Single-residue replacements in a nanobody designed against FliJ

The target is the bacterial flagellar protein FliJ.

Target sequence: MAPKFSLQTVLDVRHSKVEALEIEMGKLQLAQQEKIALEETLQRLKFNLFDQLQDQMVGDMDLVLIEQLRGNIDQVEEGIQITRQVIEELGKRIEAKRRELVAARQDEETLDILKRKEQDRFAAEMRRKENNLQDDLYISRIYRMRNQSV

Starting nanobody, numbered sequentially along its chain: QVQLVESGGGLVQAGGSLRLSCAASGFIFSESLMGWYRQAPGKEREFVAAIYVVFGFTYYADSVKGRFTISRDNAKNTVYLQMNSLKPEDTAVYYCAVKELASTRGPRGPKYWGQGTQVTVSS

Predicted starting complex, target first:
């Protein structure tokens, strides 16, 4: 059984940092997707409101309803622009988090490499010890066999 | 499939109040124009109120402005019609209805209808 890696506590901390960053990035991505879906809904709402406005201009005109519809379209256009700004801001945060994650993964990999080197060194030492034991057992067997007489 | 289930109807005296509920399923609630229509015996179905769910824009027939309020609860996928200062003329079967925002330009009015709930206002 190999001995405990000398920097295992540091490796555990770096691994936990990677996991936390992955979770944070996933939350940002979900939030962005929700805003993208919202913008799509607002675009459909705007189209529907324009359709209603067109219907009012063909028949008997209700000027109060026409002004209400125009105001509603203006409010939706403002909502779309605000939503686009949020999407853009989330995109910047996602990219920043991605860069942090890449750096954290590189830090973790550096320790993984060191851990493998320690494991390889221990395995080589154990092979040398086993080879010496096999040599000793072989010599002991040969000595025992020469002393067994028929 | 789209389902609209109305509830809350009943008998009430003039001047009273009722709240109708419409539980919705089978479509994306936020992507809809939902409303209430009513039909008295022997009369054509008439518009009462509508709401664009995603933004909360509301529209009312002149006969009910100031007395009725349409609202929604996004968590419950439900639309409400609060009816105050009820008159005998409000007596009708009230229908919940929906048109999806993605519907192509075409026939006016809602695509899907509920079964209706009776509202009776006694003098």
């Amino acid at each position: 059984m190999a001995p405990k890696f000398s920097l295992q506590t540091v490796l555990d901390v770096r691994h936990s940092k990677v996991e936390a960053l992955e979770i944070e990035m996933g939350k940002l991505q979900l939030a962005q997707q929700e805003k993208i879906a919202l913008e799509e809904t607002l675009q459909r709402l705007k189209f529907n409101l324009f359709d209603q406005l067109q219907d009012q201009m063909v028949g008997d005109m209700d000027l109060v309803l026409i002004e209400q519809l125009r105001g509603n379209i203006d409010q939706v256009e403002e909502g779309i622009q605000i939503t686009r700004q949020v999407i853009e801001e989330l995109g910047k945060r996602i990219e920043a988090k991605r860069r942090e994650l890449v750096a954290a993964r590189q830090d973790e990999e550096t320790l993984d490499i060191l851990k493998r080197k320690e494991q390889d060194r221990f395995a080589a030492e154990m092979r040398r010890k086993e080879n010496n034991l096999q040599d000793d057992l072989y010599i002991s067997r040969i000595y025992r066999m020469r002393n067994q007489s028929v | 499939q789209v389902q609209l289930v109305e509830s809350g109807g009943g008998l009430v005296q003039a001047g009273g109040s009722l709240r109708l509920s419409c539980a919705a399923s089978g479509f994306i609630f936020s992507e809809s124009l939902m409303g209430w229509y009513r039909q008295a015996p022997g009369k054509e179905r008439e518009f009462v109120a509508a709401i664009y769910v995603v933004f909360g824009f509301t529209y009312y027939a002149d006969s009910v402005k100031g007395r009725f309020t349409i609202s929604r609860d996004n968590a419950k996928n439900t639309v409400y019609l609060q009816m105050n200062s009820l008159k005998p003329e409000d007596t009708a079967v009230y229908y919940c209805a929906v048109k999806e925002l993605a519907s192509t330009r075409g026939p006016r009015g809602p695509k899907y209808w509920g079964q209706g709930t009776q509202v009776t206002v006694s003098s």

All structures and outcomes below are model predictions, and none is an experimental measurement.

Variant 1. S103K replaces a CDR3 serine that has no steady contact with the target. The variant is superior by the score and becomes the parent. K103 packs against target R44 despite their like charges. Elsewhere, the backbone of binder A102 hydrogen-bonds to target N48, binder Y52 loses its contact with N48, and binder R108 meets target D55. The gain may reflect a resettling of CDR3 more than the lysine's charge.

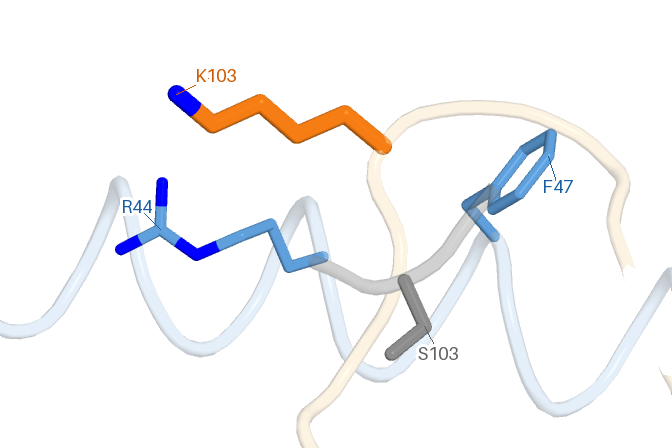
S103K near target R44 and F47, with the old binder overlaid on the new pose; in all close-ups the old side chain is gray, the new one orange and target residues blue. Only one of the repeated predictions is pictured each time, with dashes for its possible hydrogen bonds; the text goes by what most predictions agree on, which may be fewer bonds.

Variant 2. R105P removes a CDR3 arginine that forms salt bridges with target D51 and D55 and a hydrogen bond with Q54. Computed binding is essentially unchanged, and the parent stays. P105 rests against target F47 instead, and binder Y52 touches target N48 again. Either these contacts compensate or the arginine's polar bonds contribute little, as is common near solvent.

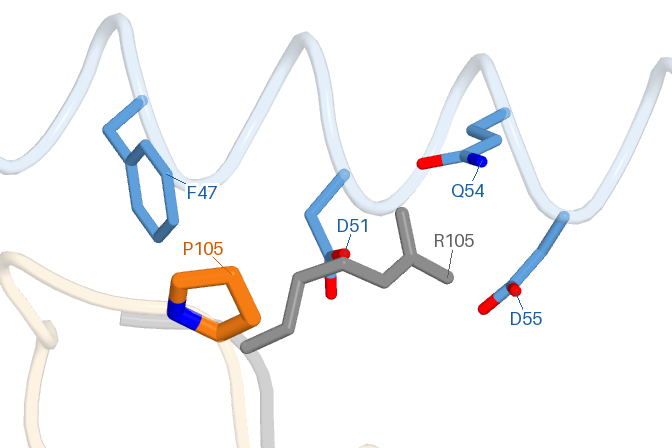
R105P with target F47, D51, Q54 and D55.

Variant 3. K103R exchanges the lysine lying against target R44 for another long, positive residue. The two designs come out level in the prediction, so lysine is kept. R103 packs on R44 with the same closeness of like charges, which probably explains the tie.

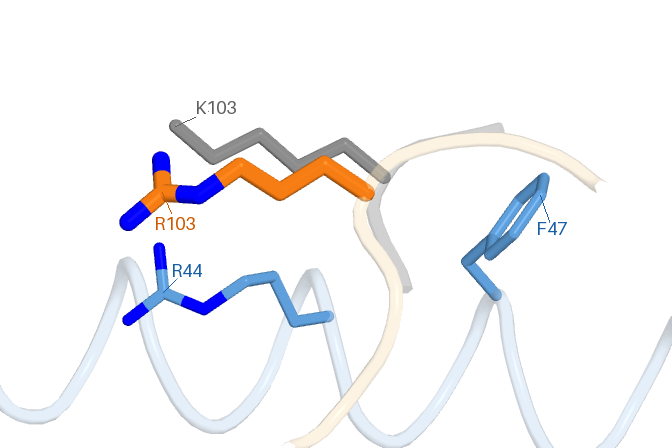
K103R beside target R44 and F47.

Variant 4. Y52Q alters a CDR2 tyrosine that lies against target L45 and L49 and hydrogen-bonds to target Q52. Predicted affinity falls sharply, and the replacement is dropped. The variant has no reliably placed complex from which to read contacts. Glutamine can still form hydrogen bonds, so the likely loss is the ring that covers the leucines.

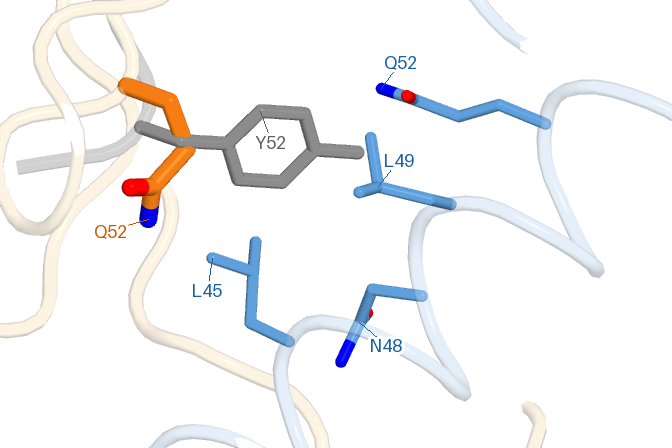
Y52Q with target L45, N48, L49 and Q52.

Variant 5. Y59L replaces a CDR2 tyrosine that packs against target L65, Q68 and L69 and hydrogen-bonds to N72. The modelled interaction gets weaker, so tyrosine stays. L59 keeps those packing partners but cannot bond to N72. Binder Y60 and D62 gain contacts with target Q68 and V64, respectively, while binder E31 loses packing on target T41 and binder V54 on target L42 and L45. The missing hydrogen bond and an apparent shift of the binder may both contribute.

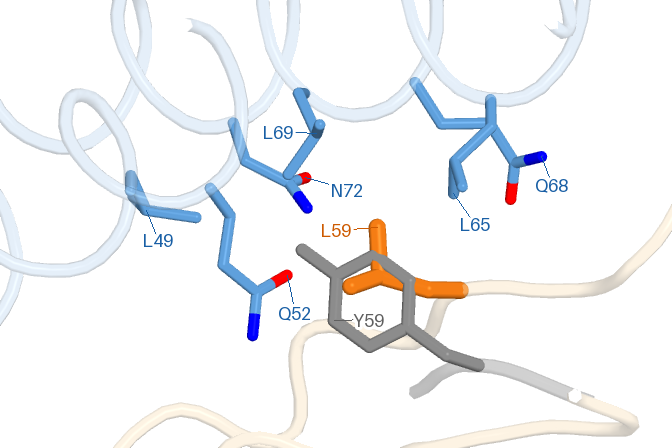
Y59L among target L49, Q52, L65, Q68, L69 and N72.

Variant 6. Y59N puts a short amide in place of the same tyrosine, which spans target L65, Q68, L69 and N72. This variant is far inferior by the score and is discarded. Its position on the target is uncertain. Leucine at least preserves nonpolar packing, whereas asparagine probably offers neither that surface nor the reach to N72.

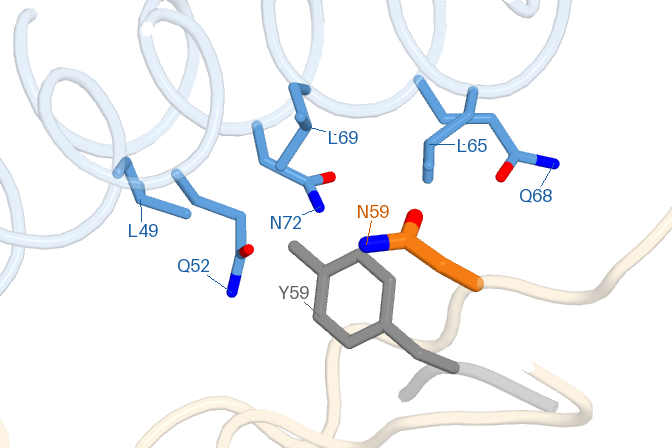
Y59N among target L49, Q52, L65, Q68, L69 and N72.

Variant 7. L101R changes a CDR3 leucine nestled against target R44, L45 and N48. Computed binding goes down steeply, and leucine is retained. No dependable binding geometry emerges. A long, positive side chain plausibly fits poorly between the nonpolar L45 and the positive R44.

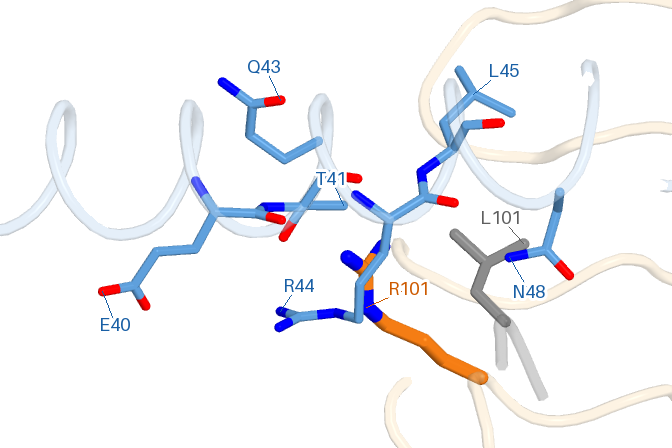
L101R overlaid on the parent's pose, with target E40, T41, Q43, R44, L45 and N48.

Variant 8. Y52N returns to the tyrosine that covers target L45 and L49 and bonds to target Q52. The variant comes out far behind in the prediction and is not carried forward. As with glutamine, the binder cannot be placed with confidence. Both amide results suggest that polar groups cannot substitute for the ring's broad packing surface.

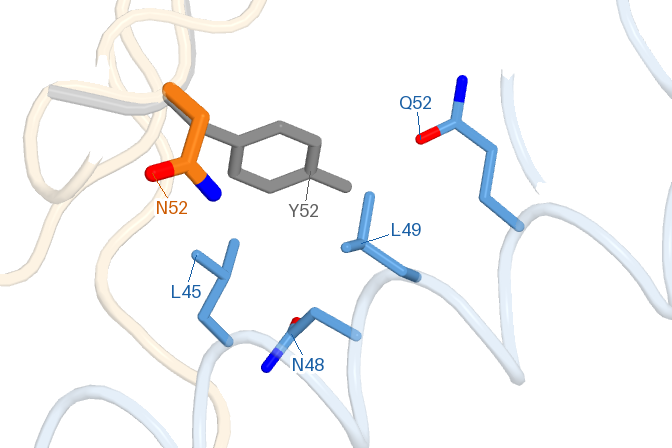
Y52N overlaid on the parent's pose, with target L45, N48, L49 and Q52.

Variant 9. F55G removes a CDR2 side chain that contacts target L42, L45, Q75 and V76. Predicted affinity holds roughly steady, and the parent is unchanged. G55 only grazes L45. Binder V54 also loses target L42, while binder Y52 regains target N48. The contacts do not explain why so much lost packing is tolerated, but the phenylalanine appears to offer little net benefit.

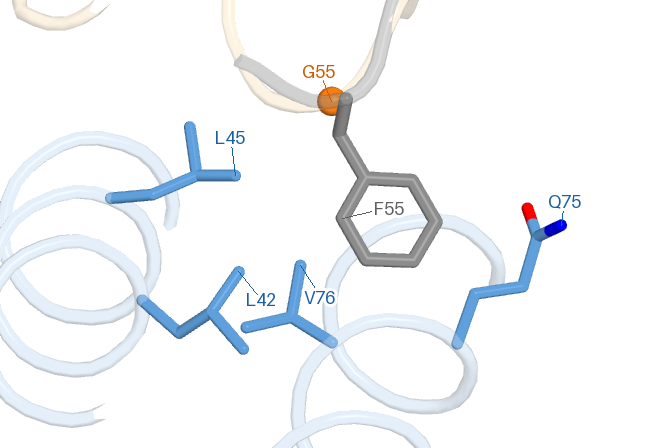
F55G with target L42, L45, Q75 and V76.

Variant 10. K103P substitutes proline for the lysine that packs on target R44. The modelled interaction is about as strong as before, so lysine remains. P103 makes only faint contact with target R44 and F47. Since lysine, arginine and proline perform alike, neither charge nor packing on R44 readily explains the advantage over serine. An effect on loop shape is possible.

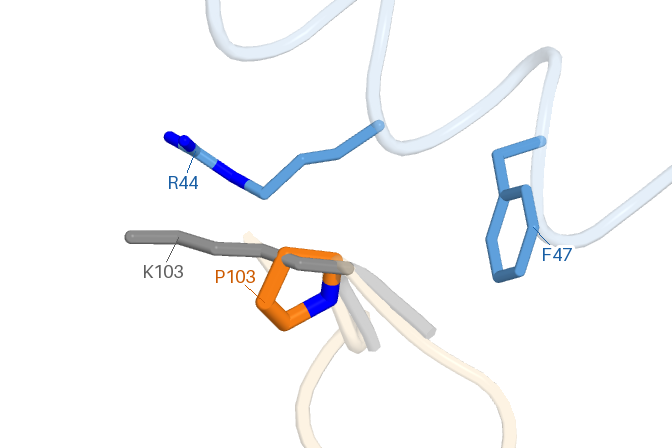
K103P beside target R44 and F47.

Variant 11. L101S shortens the leucine that touches target R44, L45 and N48. By the score, the variant is much inferior, and it is set aside. Its docking is too uncertain to interpret. With both a small polar residue and a large charged one faring badly, this site appears to need nonpolar bulk.

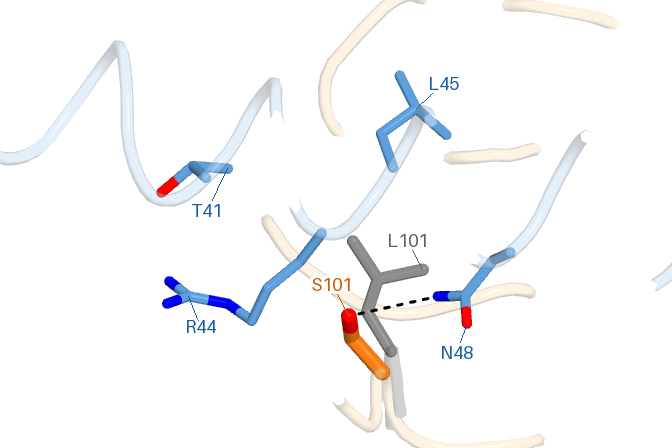
L101S with target T41, R44, L45 and N48.

Variant 12. F55H swaps the phenyl ring against target L42, L45, Q75 and V76 for an imidazole. Predicted affinity falls a long way, and the replacement is abandoned. The model finds no convincing placement. Because glycine is tolerated, lost packing alone is an unlikely cause. Burying polar ring nitrogens against a largely nonpolar patch may cost more than leaving it uncovered.

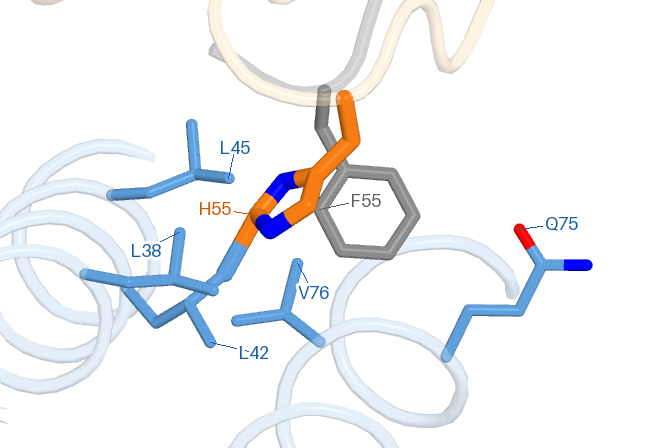
F55H with target L38, L42, L45, Q75 and V76.

Variant 13. F55L places a branched aliphatic side chain at the same site, where phenylalanine meets target L42, L45, Q75 and V76. Computed binding goes up, and this variant becomes the parent, carrying S103K+F55L. L55 keeps L42, L45 and V76 but leaves the polar Q75, and binder Y52 again packs on target N48. Leucine probably fits the patch more comfortably than phenylalanine, covering what glycine leaves bare without histidine's polarity.

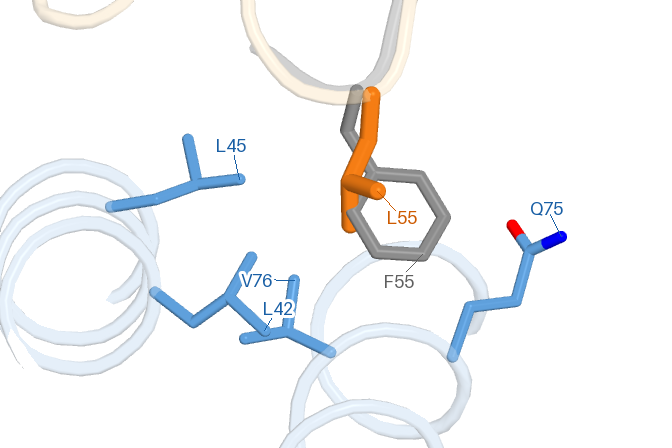
F55L with target L42, L45, Q75 and V76.

Variant 14. R105K replaces the CDR3 arginine, which in this parent forms a salt bridge with target D51. The score does not meaningfully separate the two, and arginine is kept. K105 makes the same salt bridge. Given the similar result with proline, this position seems permissive and does not appear to depend on charge.

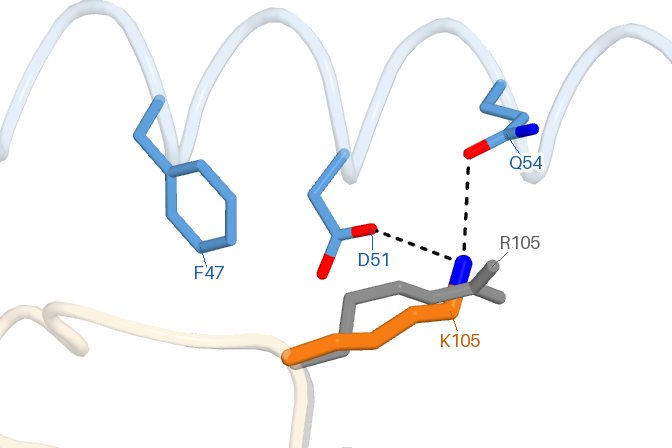
R105K with target F47, D51 and Q54.

Variant 15. E31R reverses the charge of a CDR1 glutamate that packs on and hydrogen-bonds to target T41 and forms a salt bridge with R44. The variant comes out ahead in the prediction and is adopted. R31 retains the T41 contacts, packs and forms a salt bridge with target E40, and hydrogen-bonds to the backbone of target A37. Binder K103 now also pairs with E40, and the backbone of binder L101 bonds to target R44, while binder Y52 loses target N48. The new bonds apparently outweigh the lost salt bridge and the like charge of nearby R44.

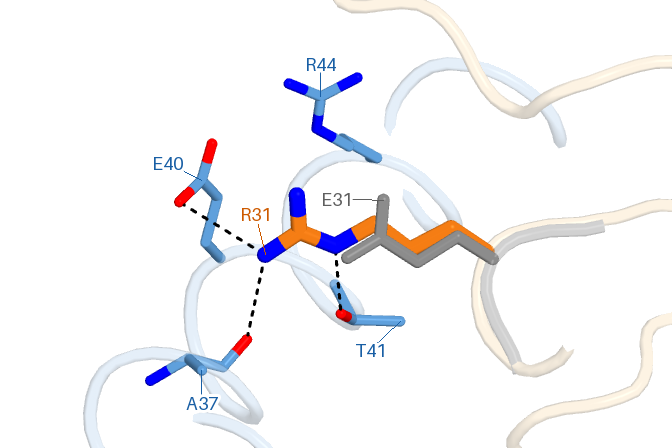
E31R with target A37, E40, T41 and R44.

The best design is S103K+F55L+E31R. It is far superior to the starting nanobody by the score, and its interface is predicted with moderate confidence.

Final sequence: QVQLVESGGGLVQAGGSLRLSCAASGFIFSRSLMGWYRQAPGKEREFVAAIYVVLGFTYYADSVKGRFTISRDNAKNTVYLQMNSLKPEDTAVYYCAVKELAKTRGPRGPKYWGQGTQVTVSS

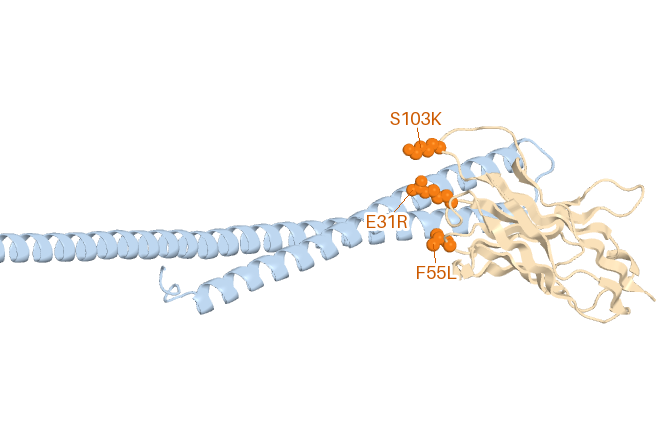
The final complex, with the target in pale blue, the binder in pale orange and the side chains that differ from the start as orange spheres.

The predictions favor a binder that covers the nonpolar helical surface formed by target L42, L45, L49, L65, L69 and V76. Binder Y52, Y59 and L101 appear to carry the interface: the first two positions favor tyrosine, which combines ring packing with a hydrogen bond to target Q52 or N72, and the third favors leucine against target L45. At binder position 55, leucine is preferred to phenylalanine or glycine. Binder V54, F57 and T58 also contact the target, but their importance is untested.

Around this core, the predictions favor arginine at binder position 31, within reach of target E40, T41 and the A37 backbone. Position 103 accepts lysine, arginine or proline, with lysine preferred to serine, and position 105 accepts the same three. The replacements to avoid are those that bring small or polar side chains into the core or weaken its tyrosines: amides at 52, asparagine or leucine at 59, serine or arginine at 101, and histidine at 55.